# Nanobody mutations against an (S)-ureidoglycine aminohydrolase cupin domain

The target is an (S)-ureidoglycine aminohydrolase cupin domain-containing protein from Hyphomicrobiales.

Target sequence: MADIATPAVHSLRLQSSLKIGDGTPTGADNLYTDPAGELSVGYWVSDVTSMPVNYTEDEVCVILEGRVRLTAADGASETYGPGDHFFIPSGFSGTWETLEPIRKLYVIREKLTV

Starting nanobody (numbered sequentially, not by an antibody scheme): QVQLVESGGGLVQVGGSLRLSCVVSGSSFNFFKMGWYRQAPGKRREMVADIFIDGITVYAGSVKGRFTISRDNAKKTSYLQMNNVKPEDTGVYYCRLGFGMSYWGQGTQVTVSS

Co-folded model of the target and the binder:
Amino acid sequence: MADIATPAVHSLRLQSSLKIGDGTPTGADNLYTDPAGELSVGYWVSDVTSMPVNYTEDEVCVILEGRVRLTAADGASETYGPGDHFFIPSGFSGTWETLEPIRKLYVIREKLTV
Amino acid sequence: QVQLVESGGGLVQVGGSLRLSCVVSGSSFNFFKMGWYRQAPGKRREMVADIFIDGITVYAGSVKGRFTISRDNAKKTSYLQMNNVKPEDTGVYYCRLGFGMSYWGQGTQVTVSS
């Protein structure tokens, strides 16, 4: 390990200043996107809402706060809360229902065939 | 509710230019990804360009160097500047927000004529 003449605080830690609460709008703190736009890492927040989703990408979600119900196109559903982590594959279609104001960490991979 | 309104479509001559706009309403927030997709008759909807909140842009190979995507976060607006248009650029152009939890506009027709 080479010693650097000027010490630098260098962190590989993921962290975000995004907050949730009454009236918190939908938002993202995207920390990294690779130059090809195929890998993104960040945080997402939302108030209580229901959204249709159609995934063209793979997404790993880690729920830090709040609660969400995912319902697949066939009607099957699962609910996730703080500490839960799950994977949404490309091709997933359904509904993302934020049941309590939510904050999640995401890792998104989208293969671009251009 | 989040709504997207595309404008600026129409008839344009081969080699000409056209600027599409997509205004987001119903949200006080800037989405981490804004994009443009297009669909020609009988074909699948394809990505044209994406722009991320951190400024990374990605283009389909068929439009790279001719089209430019930009965003104005204060106006919650995405722009697609189409230059040197070709007949194969004809189609319905859709604005898209976000990953997975995507919002789509109704589309605006672009027709390239000789």

All structures are predicted, and every effect on binding is judged from a model's assessment of the interface rather than measured.

## Round 1: Phe99→Arg + Tyr103→Met

This CDR3 pair ranks lower than the starting design. In the parent, binder Phe99 packs against target Ile108, while binder Tyr103 only grazes target Met51. The variant has no reliable pose. A charged arginine may suit the nonpolar Ile108 poorly, but the two mutations cannot be separated.

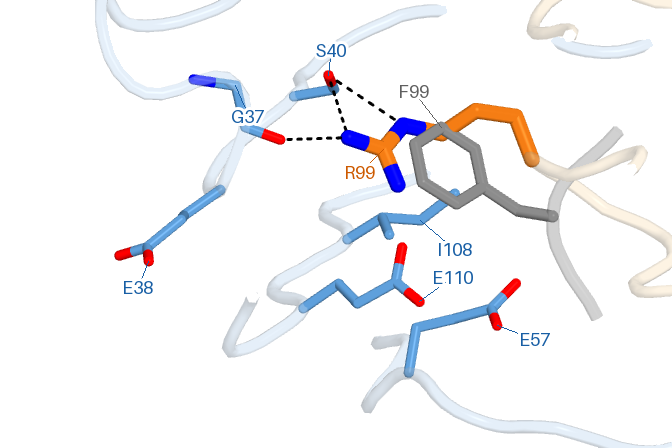
Phe99→Arg near target Glu57, Ile108 and Glu110, with the old side chain gray, the new one orange and target residues blue. Dashes in these pictures mark polar contacts in a single prediction; the text goes by what most predictions agree on, which may be fewer bonds.

## Round 2: Ser28→Gln + Phe52→Tyr + Arg96→Ser

The combination is computed to be unfavorable. Binder Ser28 has no stable contact, but Phe52 rests on target Thr33 and Gly37, and Arg96 forms a salt bridge with target Glu57. Serine cannot keep that charge pair, and tyrosine adds a hydroxyl to a packing ring. Either could explain why the model no longer places the nanobody with confidence.

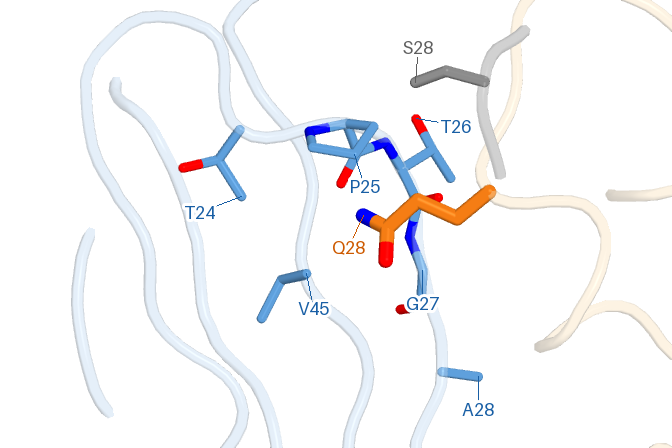
Ser28→Gln near target Pro25 and Thr26, with the variant superimposed on the parent's pose.

## Round 3: Phe52→Leu + Gly100→Ala + Ser102→Gly

These mutations give a predicted loss, with no dependable pose. Leucine removes the flat ring lying on target Thr33 and Gly37. Alanine adds a methyl where the binder backbone hydrogen-bonds to target Glu57, and glycine may loosen CDR3 at a position without steady contacts. Their shares of the loss are unknown.

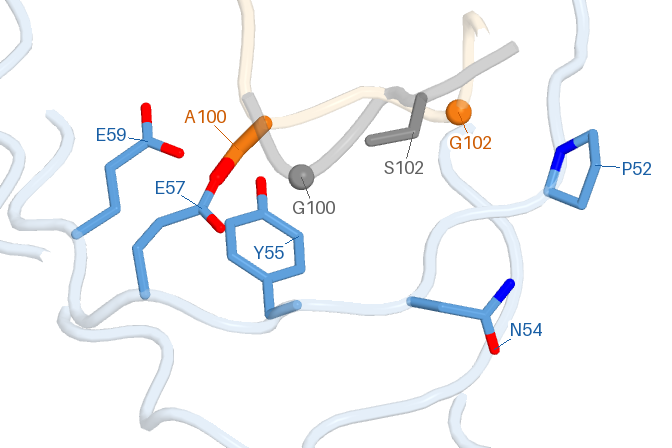
Gly100→Ala + Ser102→Gly near target Asn54, Tyr55 and Glu57.

## Round 4: Ile56→Leu

Ile56→Leu is inferior by the score. The CDR2 isoleucine packs against target Thr33, whereas the leucine variant docks only uncertainly. The two side chains match in size and are both hydrophobic, so shape probably matters: isoleucine branches at the β-carbon, closer to the backbone.

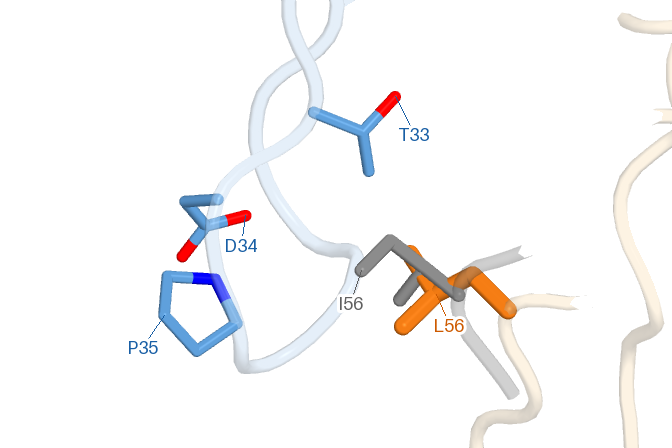
Ile56→Leu beside target Thr33, Asp34 and Pro35.

## Round 5: Phe29→Tyr + Phe32→Arg

This CDR1 pair ranks below the parent and yields no trustworthy pose. Binder Phe29 lies against target Thr26, and Phe32 against target Ala28. Both replacements put polar groups into packing contacts, with arginine the more drastic change, though neither is tested alone.

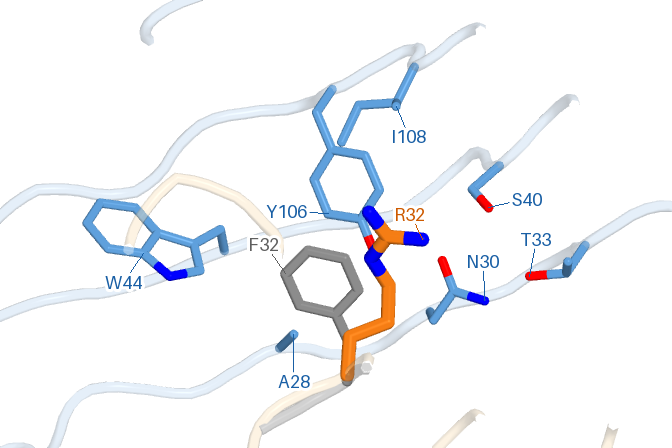
Phe32→Arg near target Ala28, Tyr106 and Ile108, with the variant overlaid on the parent's pose.

## Round 6: Ser28→Asp

Aspartate here is a predicted loss. The binder's serine has no lasting contact to lose, yet the pose becomes uncertain, so the contacts do not explain the result. An added negative charge may be unwelcome against this acidic target.

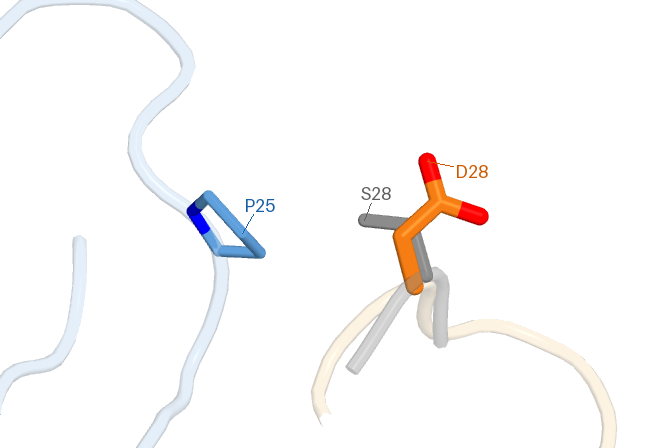
Ser28→Asp near target Pro25, with the variant superimposed on the parent's pose.

## Round 7: Asn30→Val + Gly100→Met + Met101→Thr

The triple mutant ranks higher and becomes the parent. Binder Gly100 offered only a backbone hydrogen bond to target Glu57. Met100 keeps it, adds a backbone-to-backbone bond with target Asn54, and packs among target Trp44, Met51, Val53, Tyr55 and Trp96. A long, flexible, nonpolar side chain suits this aromatic-rich pocket and is the likeliest source of the gain, although it is not isolated here.

Binder Val30 grazes target Thr26, where the asparagine had no steady contact. Binder position 101 trades packing on target Met51 for light contact with target Pro52 and Asn54. Elsewhere, binder Arg44 meets target Val114, and binder Arg96 loses its salt bridge to target Glu57.

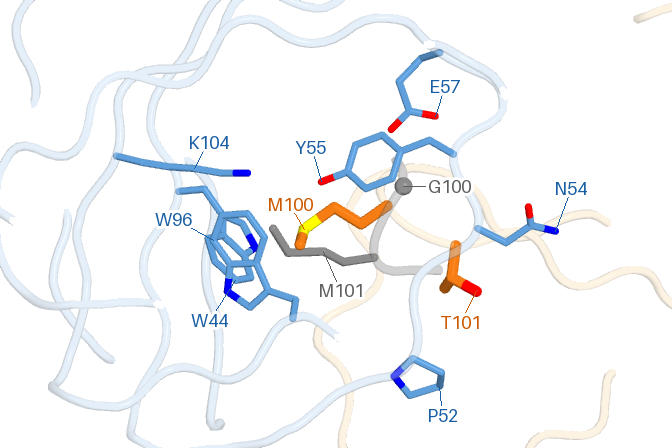
Gly100→Met + Met101→Thr near target Trp44, Asn54, Tyr55 and Trp96.

## Round 8: Met100→Ile

This single mutation produces a large predicted loss. The binder's methionine fills the pocket around target Trp44 and Trp96, but with isoleucine no convincing pose remains. Hydrophobicity alone is apparently insufficient. The shorter, β-branched side chain may not reach as far, or may disturb the backbone bonds to target Asn54 and Glu57.

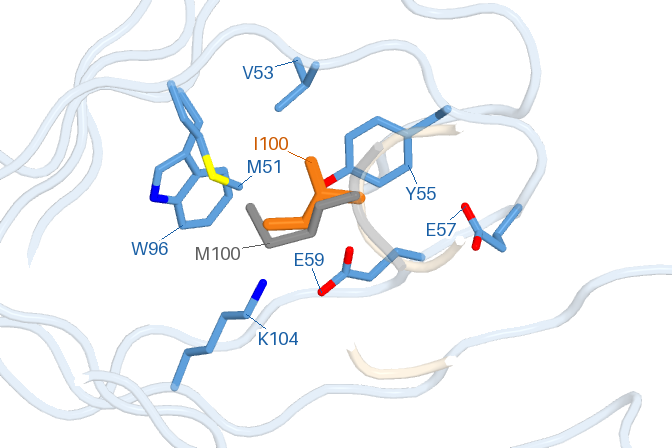
Met100→Ile near target Met51, Val53, Tyr55 and Trp96.

## Round 9: Phe52→Leu + Met100→Asn

The pair is far inferior by the score, and its placement is unreliable. Asparagine offers a short polar amide to the nonpolar pocket that held binder Met100, while leucine removes the ring on target Thr33. Round 8 suggests that losing methionine could suffice, but leucine may contribute.

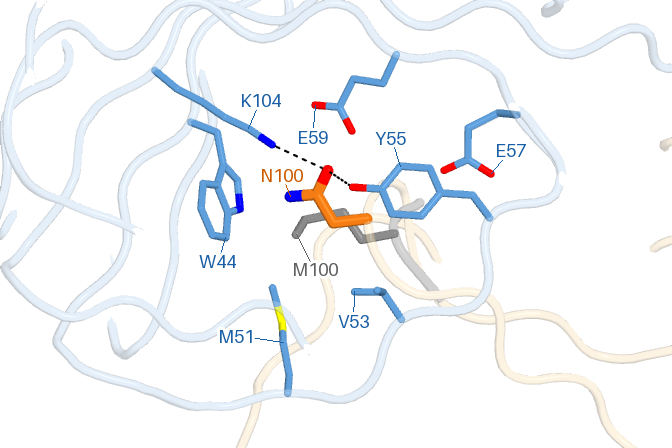
Met100→Asn near target Trp44, Met51, Val53 and Tyr55.

## Round 10: Ser28→Leu + Phe99→Gln

This variant ranks far lower, without a settled pose. In the parent, binder Ser28 only brushes target Pro25, whereas Phe99 now packs against target Trp44, Tyr106 and Ile108. Presenting a polar glutamine to that aromatic and aliphatic surface is the more plausible cause, though leucine is not cleared.

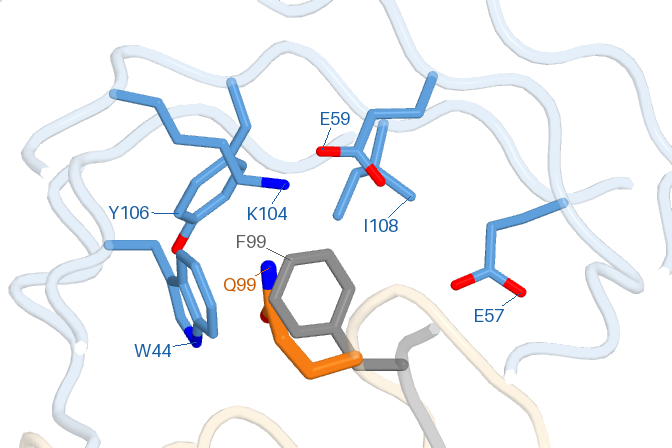
Phe99→Gln near target Trp44, Tyr106 and Ile108.

## Round 11: Asp54→Asn + Gly98→Asn

Together these give a large predicted gain and are carried forward. Binder position 54 goes from packing against target Asn30 to hydrogen-bonding with it. Binder Asn98 lightly touches target Thr56, Glu57 and Glu110, where glycine had no stable contact.

The surroundings also shift. Binder Phe32 leaves target Ala28 for Ser40 and Ile108, and binder Val30 gains target Gly27. Binder Arg44 and Val58 lose their contacts with target Val114 and Gly37, respectively. Removing a negative charge and reseating CDR1 may both help, but neither mutation can be credited alone.

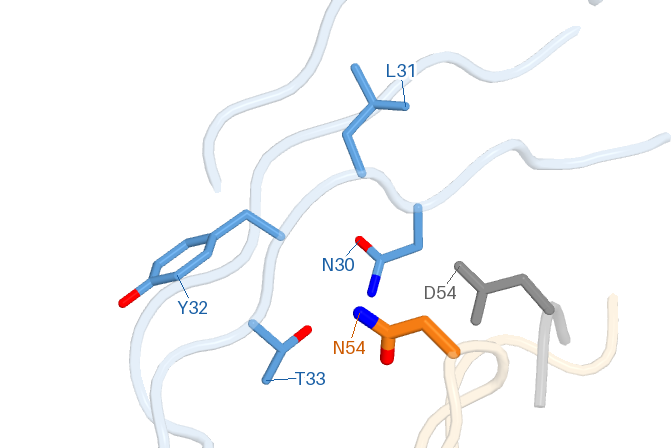
Asp54→Asn near target Asn30, Tyr32 and Thr33.

## Round 12: Phe31→Leu

Phe31→Leu is computed to be favorable and joins the parent. Neither side chain makes steady contact with the target, so the contacts give no explanation. An indirect effect on the shape of CDR1 is possible.

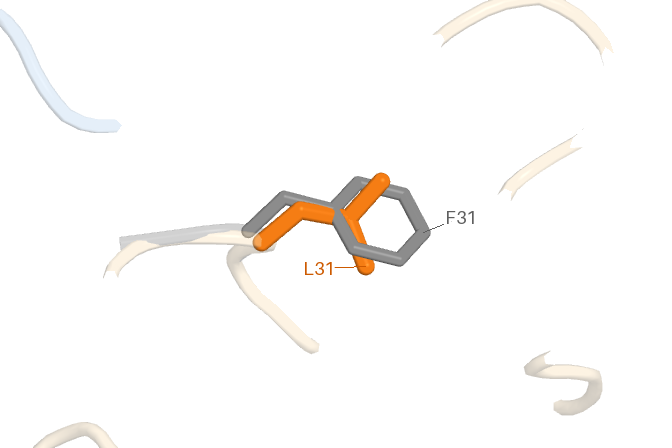
Phe31→Leu, with no target residue close enough to be drawn.

## Round 13: Phe29→Gln + Asn54→Gly

The double mutant is superior by the score and replaces the parent. Binder Gln29 skims target Thr26, just as the phenylalanine does by this stage. The binder's Asn54 now only grazes target Asn30, Tyr32 and Thr33, and glycine gives up even that, so the earlier hydrogen bond appears dispensable.

Binder Ser28 gains packing on target Pro25, while binder Phe32 loses target Asn30. Glycine may ease the CDR2 turn, and glutamine may suit a lightly contacted site, but these small contact changes do not settle the cause.

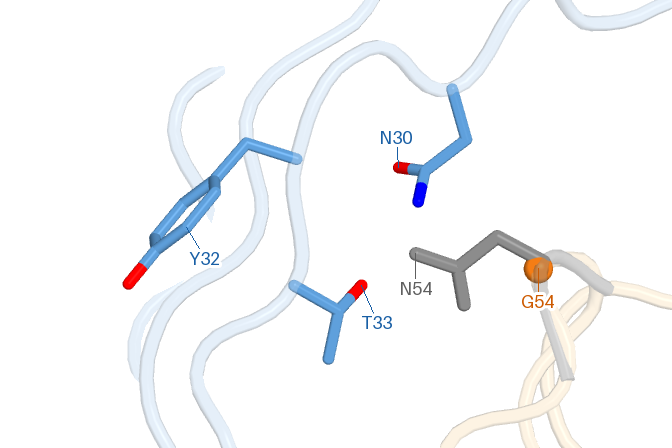
Asn54→Gly near target Asn30, Tyr32 and Thr33.

## Round 14: Phe32→Tyr + Asn98→Val

This pair is computed to be strongly unfavorable. Binder Tyr32 keeps the phenylalanine's contacts with target Ser40 and Ile108 but loses Tyr106. Binder Val98 still brushes target Thr56 and Glu57 but no longer Glu110, and binder Ser28 loses its packing on target Pro25. The hydroxyl may displace the ring, or valine may suit the acidic neighbors less well than an amide does.

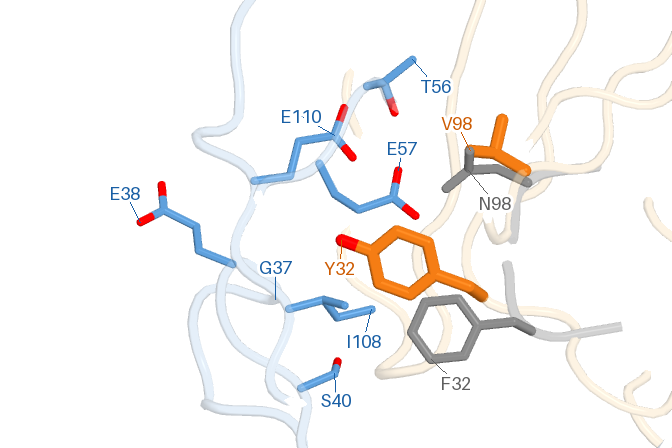
Phe32→Tyr + Asn98→Val near target Ser40, Glu57, Ile108 and Glu110.

## Round 15: Val58→Thr

Threonine ranks lower than the parent's valine. Binder Val58 packs against target Leu112, whereas Thr58 contacts target Ala36 instead. The shapes are similar, so exchanging a methyl for a hydroxyl probably costs a useful hydrophobic contact.

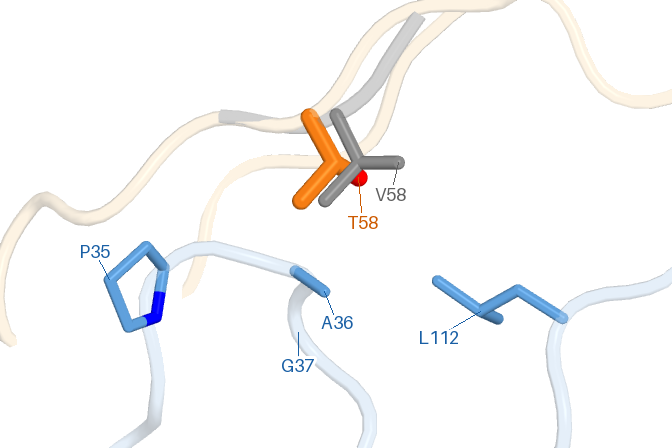
Val58→Thr near target Ala36 and Leu112.

## Round 16: Ser28→Asn + Ile56→Val

The pair ranks about level with the parent, which is retained. Binder Asn28 keeps the contact with target Pro25 and adds a hydrogen bond to the backbone of target Gly23, without a net predicted benefit. Binder Val56 packs on target Thr33 and Pro35 as isoleucine does, consistent with a preference for β-branching.

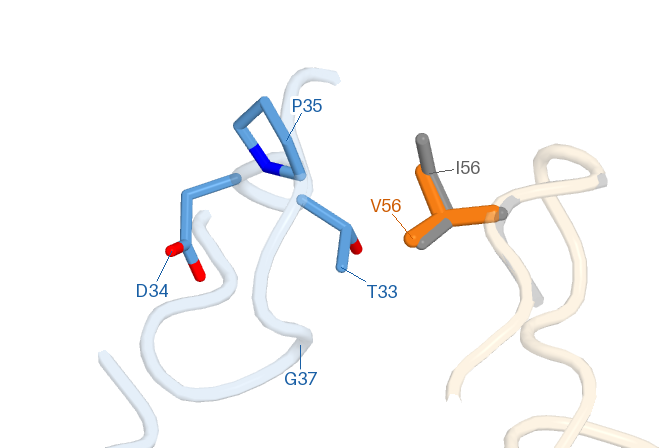
Ile56→Val beside target Thr33 and Pro35.

## Round 17: Ile56→Trp + Met100→Val

A large predicted loss follows, and the model finds no secure pose. Tryptophan may be too bulky for the site on target Thr33 and Pro35. Valine is short and β-branched, and probably underfills the pocket that binder Met100 occupies. Either could account for the result.

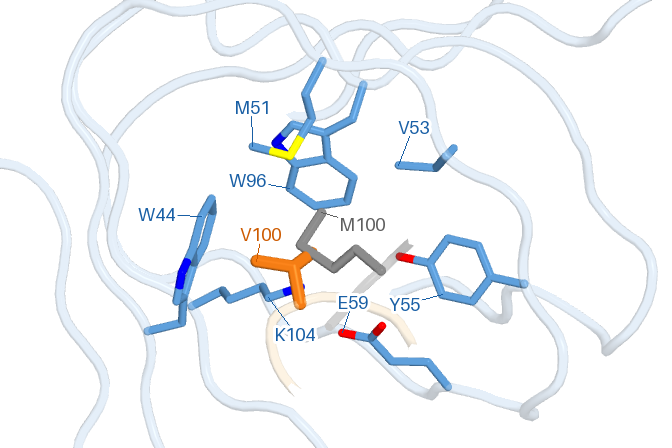
Met100→Val near target Trp44, Met51, Tyr55 and Trp96.

## Round 18: Ser28→Thr + Ile56→Val

The score is essentially unchanged, and the parent stays. Binder Thr28 rests on target Pro25 as serine does, and Val56 again preserves the contacts with target Thr33 and Pro35. Both conservative replacements appear to be tolerated.

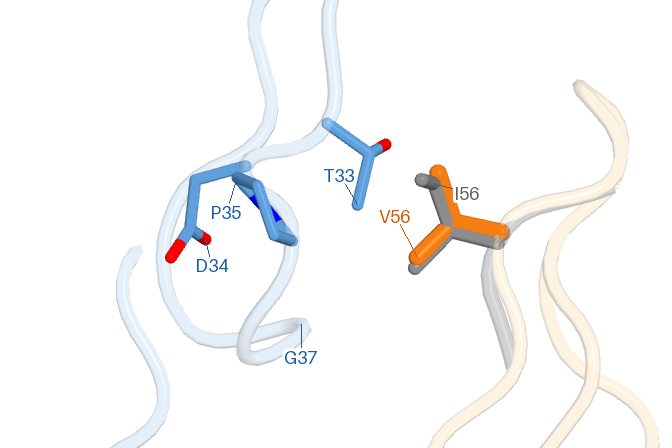
Ile56→Val near target Thr33, Pro35 and Gly37.

## Final design

The best design comes from round 13. It ranks far higher than the start and has a confidently predicted interface. Its net mutations are Phe29→Gln + Asn30→Val + Phe31→Leu + Asp54→Gly + Gly98→Asn + Gly100→Met + Met101→Thr.

Final sequence: QVQLVESGGGLVQVGGSLRLSCVVSGSSQVLFKMGWYRQAPGKRREMVADIFIGGITVYAGSVKGRFTISRDNAKKTSYLQMNNVKPEDTGVYYCRLNFMTSYWGQGTQVTVSS

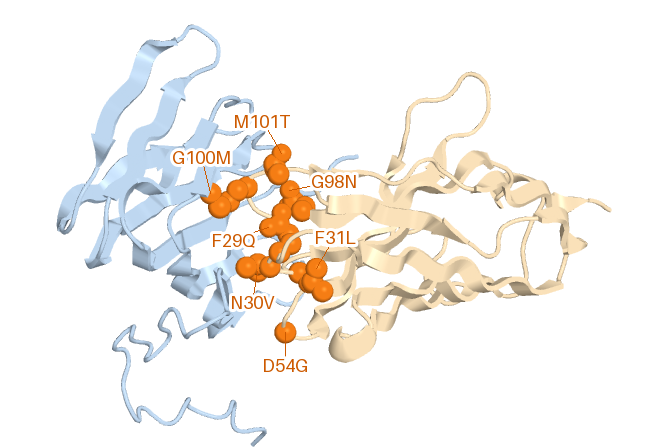
The final complex, with the target pale blue, the binder pale orange and side chains that differ from the start as orange spheres.

## What the predictions favor

The predictions favor a CDR3 anchor of methionine at binder position 100, filling the pocket of target Trp44, Met51, Val53, Tyr55 and Trp96 while its backbone bonds to target Asn54 and Glu57. Beside it, binder Phe99 and Phe32 cover target Tyr106 and Ile108. Binder Lys33 pairs with target Glu110, and binder Arg96 hydrogen-bonds to target Thr56.

In CDR2, the modelled interface uses Phe52 on target Thr33 and Gly37, isoleucine or valine at 56 on target Thr33 and Pro35, and nonpolar Val58 on target Leu112. In CDR1, Val30 lies along target residues 26 to 28, and binder position 28 accepts serine, threonine or asparagine. The best-ranked design also has Leu31 and no charge at binder position 54.

The clearest binder mutations to avoid, each computed to be unfavorable alone, are Met100→Ile, Ile56→Leu, Val58→Thr and Ser28→Asp. Short side chains at 100 and replacements of Phe32, Phe52 or Phe99 also rank lower, though only in combinations, so that evidence is weaker.